Biochemist: The target is a nucleotidyltransferase domain-containing protein from Bdellovibrionales: MSEIRNILASVLDTKKRKSVSVFGSRATGKHRQYSDLDLWIESDPELTSRELQDLRERLEESDLPITVDVVTPATCLDAYRENILKTKMAWF

The starting design is a nanobody: QVKLEESGGGLVQAGGSLRLSCAASGRTSSLYAMGWFRQTPGKERELVAAIRWSDGTTHYADSVKGRFTISRDNAKSTVYLQMNSLKPEDTAVYYCAAMFSPYTVDYWGPGTQVTVSS

Predicted starting complex, target first:
């Protein structure tokens, strides 16, 4: 968890009004030990496609035992947006 | 970055067939799925078909199930949509989509017009 937080902090370093929230099974408390970590990330300015791809690659290249899914307002499919916004919990 | 290029659209009569192709180039190492969405004027893009990159699992919208088949060439990061028994209501712009999570479309192709005349 701290490695994930360090990666996120470095990518978001220059952003204003940034937040990282958890959604999905980890937000509802129904997760298993190795369940995916689903993150909703807001920032101003928003992560560019390049920044988001770099973030995903750094997370994948880490030796974490879990998959980290990163979702932003700009990339989120409309079908999931309302539920994510209702159930997300701030992480930092 | 990822670039998507669609091909294969066009005009076809009802009952006919078309095959769309979409090649992804660039940084594709974390690709979760590729697929096709379609859009008519004034409506949101709707999912048509998708294929998960890790295991080839497919998903289809109910409106196209049994008529459309999605497939891939994993080595070329290319997805294909075989569209059979086309109907006028299949008329739309078809967009290739690259998904890097189950909740997102991260890259869109420029779109290719499919027009089915009655």
């Amino acid at each position: 968890m701290s490695e994930i937080r360090n990666i996120l902090a470095s990518v978001l370093d220059t952003k204003k009004r940034k937040s990282v929230s958890v959604f999905g099974s980890r937000a509802t408390g129904k997760h298993r030990q190795y369940s995916d970590l689903d993150l909703w990330i807001e920032s101003d300015p928003e992560l560019t496609s390049r920044e988001l791809q770099d973030l995903r690659e750094r997370l994948e290249e880490s030796d974490l035992p879990i998959t980290v899914d990163v979702v932003t307002p700009a990339t989120c499919l409309d079908a999931y947006r309302e539920n994510i916004l209702k159930t997300k919990m701030a992480w930092f | 970055q990822v670039k998507l290029e669609e091909s294969g659209g066009g005009l076809v009569q009802a009952g006919g067939s078309l095959r769309l192709s979409c090649a992804a180039s660039g940084r594709t190492s974390s690709l979760y799925a590729m697929g096709w969405f379609r859009q008519t004027p004034g409506k949101e893009r709707e999912l048509v078909a998708a294929i998960r990159w890790s295991d080839g699992t497919t998903h289809y919208a109910d409106s196209v199930k049994g008529r459309f088949t999605i497939s891939r060439d994993n080595a070329k990061s290319t997805v294909y949509l075989q569209m059979n028994s086309l109907k006028p209501e299949d008329t739309a712009v078809y967009y290739c989509a690259a998904m890097f999570s189950p909740y997102t479309v991260d890259y869109w192709g420029p779109g290719t017009q499919v027009t089915v005349s009655s």

How does it sit?

Structural biologist: All structures and outcomes here come from prediction, not measurement, and real binding may differ. Numbering runs sequentially along each chain, not by an antibody scheme.

CDR3 makes most of the contacts. Its Y103 lies against target F23, V71 and Y80, and the backbones of Y103 and V105 hydrogen-bond to those of target L77 and T75. Binder F100 and D106 meet target R56, while R27 in CDR1 pairs with target D54 and E57. The best design at any point is the template for the next variant.

Biochemist: What does D106->N do in CDR3?

Structural biologist: Predicted binding is far weaker. Binder D106 forms a salt bridge with target R56, and with asparagine there is no reliable pose. The amide is similar in size but neutral, which suggests that the charge matters.

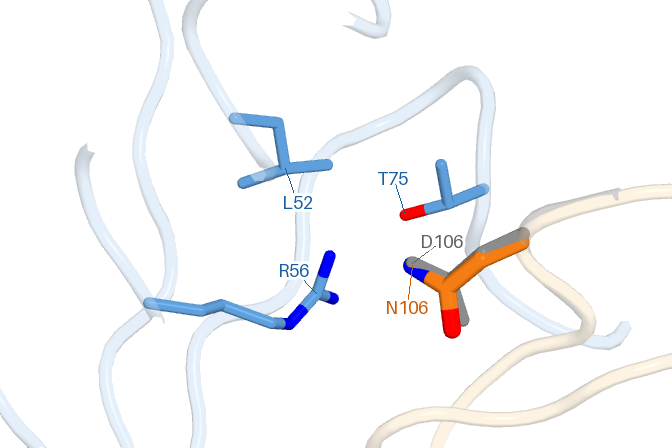
D106->N laid onto the template's pose, with the old side chain gray, the new one orange and target L52, R56 and T75 blue. Throughout, dashed lines are the polar contacts of just the one model drawn; the text goes by what most predictions agree on, which may be fewer bonds.

Biochemist: And Y103->M, in the same loop?

Structural biologist: It outperforms the start in silico and becomes the template. Methionine gives up tyrosine's hydrogen bond to target D38, but keeps the packing against F23, V71 and Y80 and the backbone bond to L77, and also reaches T28. Binder Y32 and P102 now touch target Y34, and S101 hydrogen-bonds to target D69. A flexible nonpolar chain may fit this patch in a way that lets its neighbors settle.

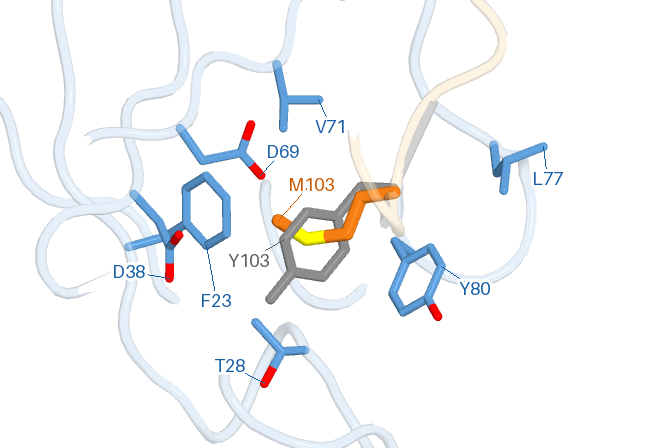
Y103->M with target F23, T28, D38, V71, L77 and Y80.

Biochemist: What about P102->I next door?

Structural biologist: This variant underperforms in silico. Proline rests on target Y34, whereas isoleucine only grazes target L77 and Y80, and binder T104 loses a hydrogen bond to target R56. The branched hydrophobic chain seems to find no replacement for proline's contact.

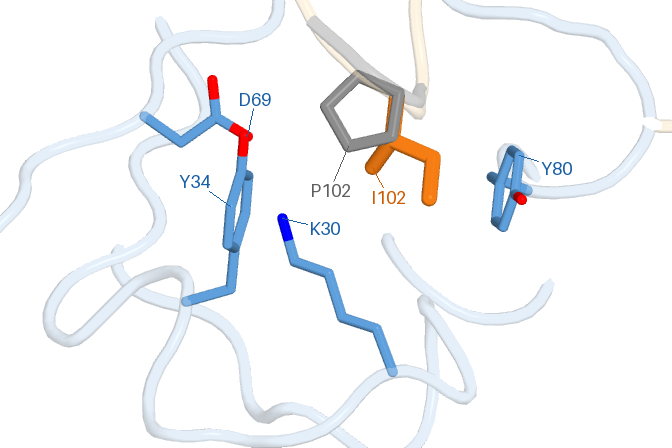
P102->I with target Y34, D69 and Y80.

Biochemist: How does S30->T fare in CDR1?

Structural biologist: Predicted binding is essentially unchanged, so the template stays. Serine's hydrogen bond to target E60 gives way to packing against E57 and E60. Binder S29 gains a hydrogen bond to target E57, and the F100 backbone gains one to R56, but the changes apparently even out.

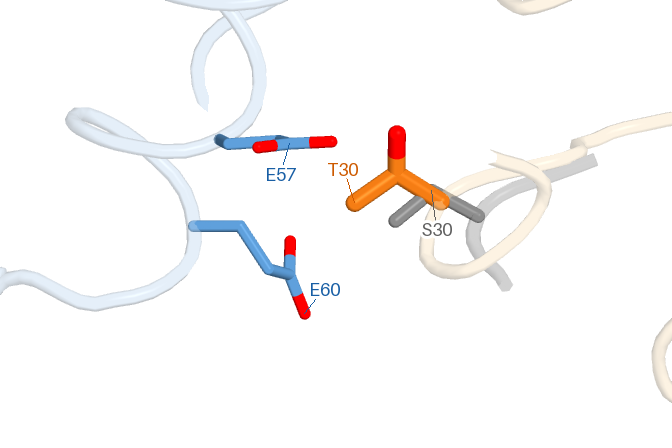
S30->T with target E57 and E60.

Biochemist: Back in CDR3, what happens with S101->N?

Structural biologist: It underperforms badly in silico. Serine hydrogen-bonds to target D69, while the asparagine variant cannot be placed with confidence. An amide can donate hydrogen bonds too, so its greater length or different geometry may be the trouble.

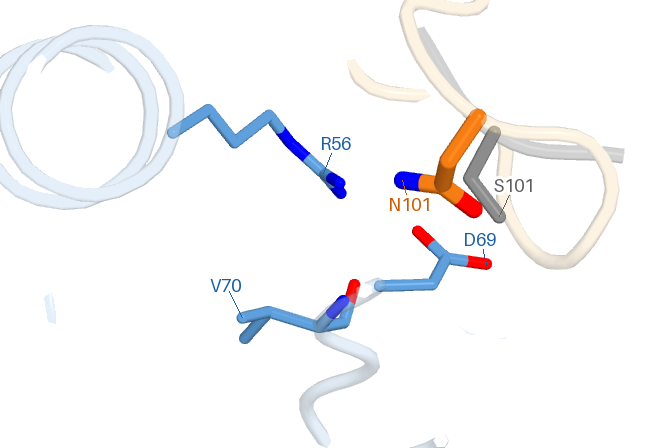
S101->N laid onto the template's pose, near target R56, D69 and V70.

Biochemist: And P102->W/T104->I together?

Structural biologist: The pair makes predicted binding much weaker. In the template, P102 touches target Y34, and T104 packs against target V71 and T75 while hydrogen-bonding to R56. The variant adds a bulky ring, removes a hydroxyl and has no dependable pose. This result alone cannot separate the mutations.

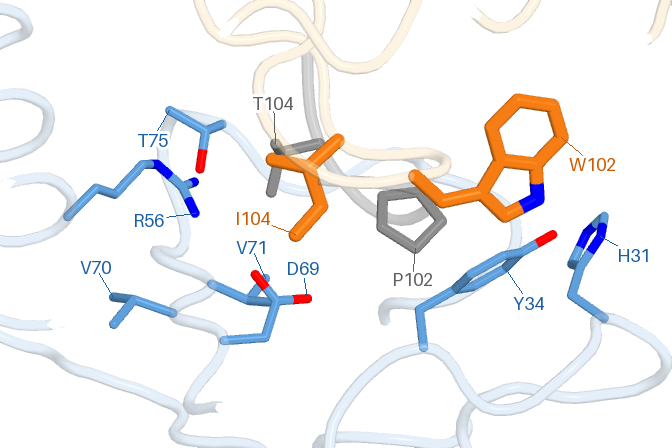
P102->W/T104->I laid onto the template's pose, with target Y34, R56, V71 and T75.

Biochemist: What comes of V105->T?

Structural biologist: Weaker predicted binding. Both residues bond to the backbone of target T75 and touch L77, so the contacts don't explain it. Possibly a hydroxyl is less welcome than a methyl beside that leucine.

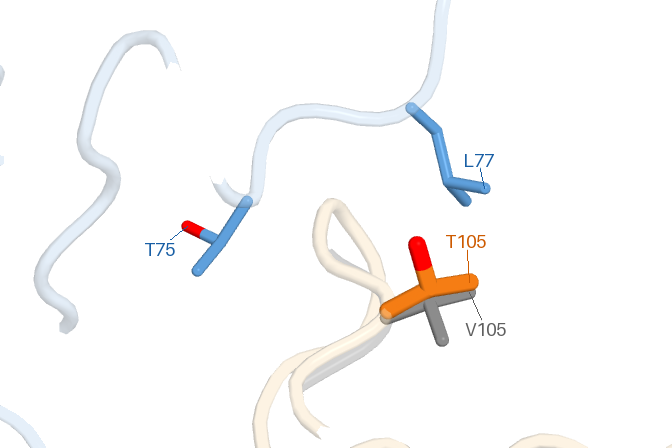
V105->T with target T75 and L77.

Biochemist: And V105->F?

Structural biologist: Phenylalanine underperforms by a wide margin in silico, and its pose is uncertain. Valine sits against target L77 with its backbone bonded to T75, and a large ring may not fit while the chains stay that close.

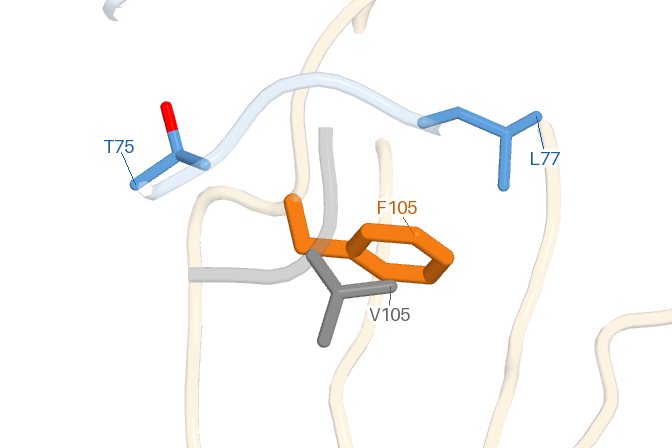
V105->F with target T75 and L77.

Biochemist: What does R27->L/Y32->W do in CDR1?

Structural biologist: Predicted binding becomes far weaker, with no trustworthy pose. Binder R27 contacts target Q53 and forms salt bridges with D54 and E57, which leucine cannot do. Binder Y32 rests on target Y34, where tryptophan needs more room. Either mutation could be responsible.

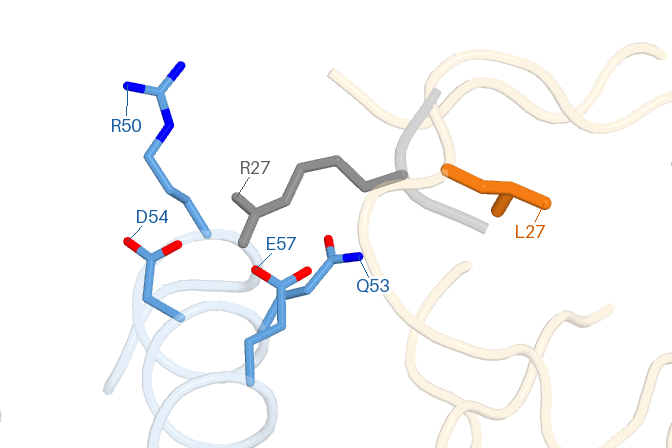
R27->L laid onto the template's pose, with target Q53, D54 and E57.

Biochemist: How about Y32->V alone?

Structural biologist: It underperforms the template in silico. Tyrosine reaches target Y34, but the shorter valine has no lasting contact. Binder Q1 also leaves target R50, and T104 loses its bond to R56, although the F100 backbone gains one. The ring may help position the binder in this template.

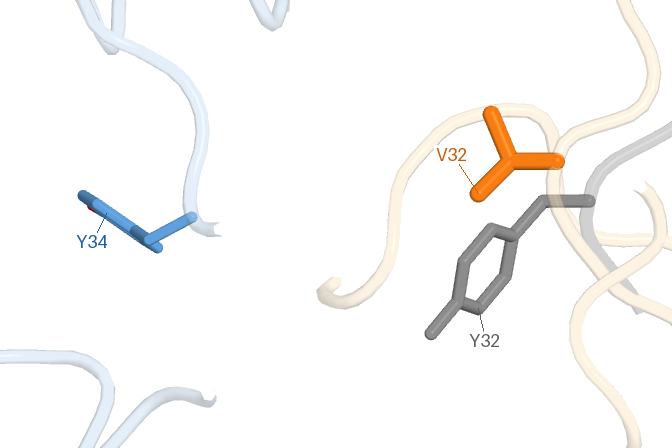
Y32->V with target Y34.

Biochemist: And T104->I by itself?

Structural biologist: Predicted binding is much weaker, and no convincing pose emerges. Threonine both packs against target V71 and T75 and hydrogen-bonds to R56, whereas isoleucine is larger and has no hydroxyl. This mutation could be enough to explain the earlier result with P102->W, leaving that tryptophan's effect unknown.

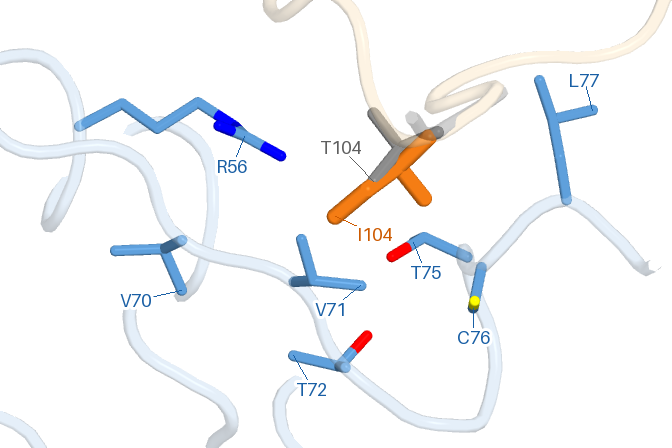
T104->I laid onto the template's pose, with target R56, V71 and T75.

Biochemist: What about F100->Y in CDR3?

Structural biologist: In silico it underperforms severely. Phenylalanine lies against target R56, but the tyrosine variant has no reliable placement. Only a hydroxyl is added, so the ring's tip may lack space or a polar partner.

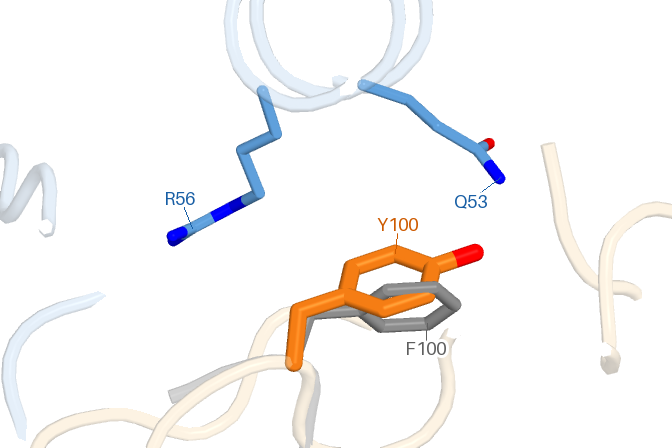
F100->Y laid onto the template's pose, with target Q53 and R56.

Biochemist: How does P102->F/M103->W do?

Structural biologist: Far weaker predicted binding is the result. Position 102 trades target Y34 for Y80. Tryptophan at 103 keeps methionine's contacts with target F23, V71, L77 and Y80, loses T28 and hydrogen-bonds to D38. These contacts don't account for so large a drop. Adjacent rings might strain the loop, but neither can be blamed alone.

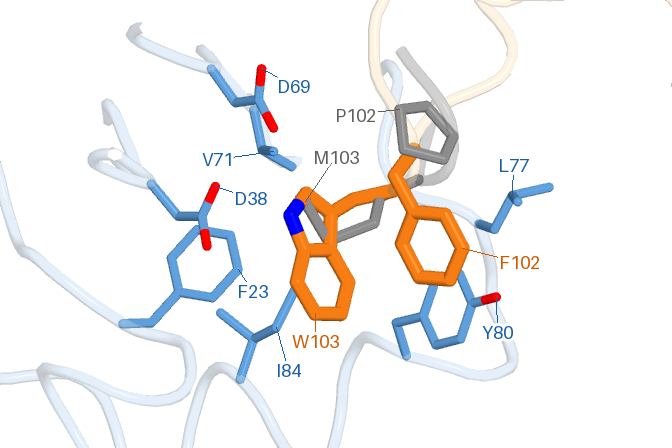
P102->F/M103->W with target F23, D38, V71, L77 and Y80.

Biochemist: And P102->R?

Structural biologist: Predicted binding is stronger, and this becomes the template, with M103 retained. In place of proline's contact with target Y34, arginine forms salt bridges with target D38 and D69. Binder Y32 lets go of target Y34, and M103 of T28. Charge pairing with the aspartates, which isoleucine could not offer, plausibly outweighs those losses.

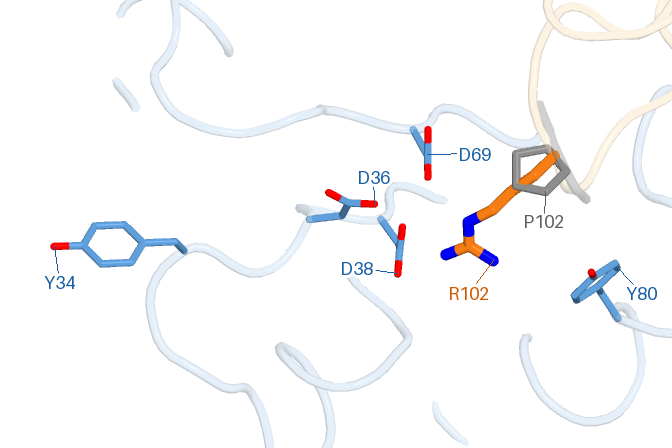
P102->R with target Y34, D38 and D69.

Biochemist: What happens with F100->N?

Structural biologist: The variant greatly underperforms in silico. Here phenylalanine packs against target Q53 and R56, while asparagine touches only R56. Binder R27 also loses its backbone bond to target Q53 and its salt bridge with D54, and T104 loses its bond to R56. Together with the tyrosine result, this suggests that a nonpolar ring of the right size supports the surrounding contacts.

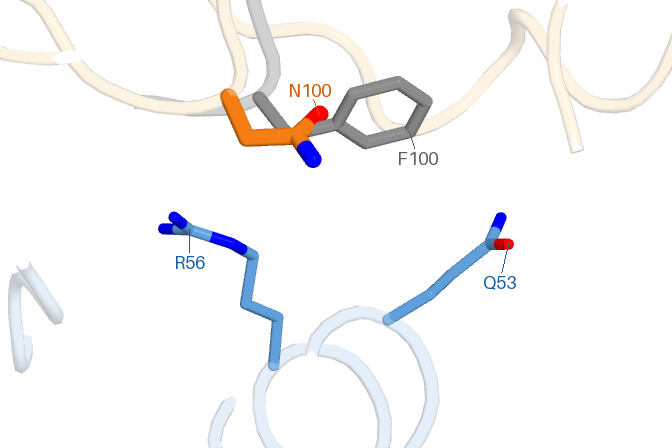
F100->N with target Q53 and R56.

Biochemist: And S30->G/V105->A?

Structural biologist: This pair outperforms the template in silico and is carried forward. Serine only brushes target E57 and E60 in this template, and glycine makes no stable contact. Alanine drops valine's packing against target L77 but keeps the backbone bond to T75. The contacts don't explain the gain. Glycine's flexibility or alanine's small size might help, but neither mutation is isolated.

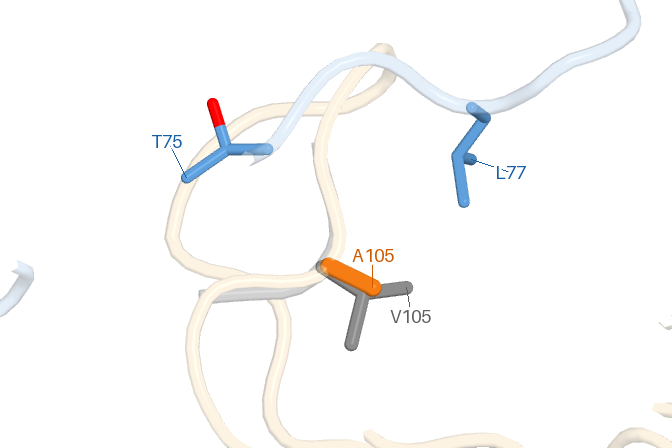
V105->A with target T75 and L77.

Biochemist: Which design is best overall?

Structural biologist: The one carrying S30->G/P102->R/Y103->M/V105->A, with a confidently modelled interface and far stronger predicted binding than the start: QVKLEESGGGLVQAGGSLRLSCAASGRTSGLYAMGWFRQTPGKERELVAAIRWSDGTTHYADSVKGRFTISRDNAKSTVYLQMNSLKPEDTAVYYCAAMFSRMTADYWGPGTQVTVSS

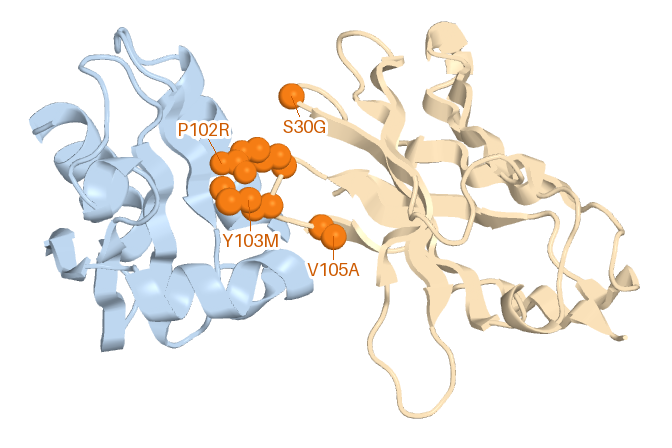
The final complex, with the target pale blue, the binder pale orange and side chains that differ from the start as orange spheres.

Biochemist: So what does this target want from a binder?

Structural biologist: The predictions favor a CDR3 whose backbone pairs with target L77 and T75, with flexible, nonpolar M103 against target F23, V71 and Y80. Around target R56 they favor a plain aromatic ring at binder position 100, a small hydroxyl-bearing residue at 104 and a negative charge at 106. They also favor serine at 101 and arginine at 102, although the contacts these make with the target's aspartates are not evident in the final model. Binder R27 stays paired with target D54 and E57, though its role is never tested alone.

Position 105 appears to suit a small nonpolar side chain, and position 30 seems tolerant. The predictions argue against threonine or phenylalanine at 105, tyrosine or asparagine at 100, asparagine at 101 or 106, isoleucine at 102 or 104, valine at 32, and paired bulky rings at 102 and 103.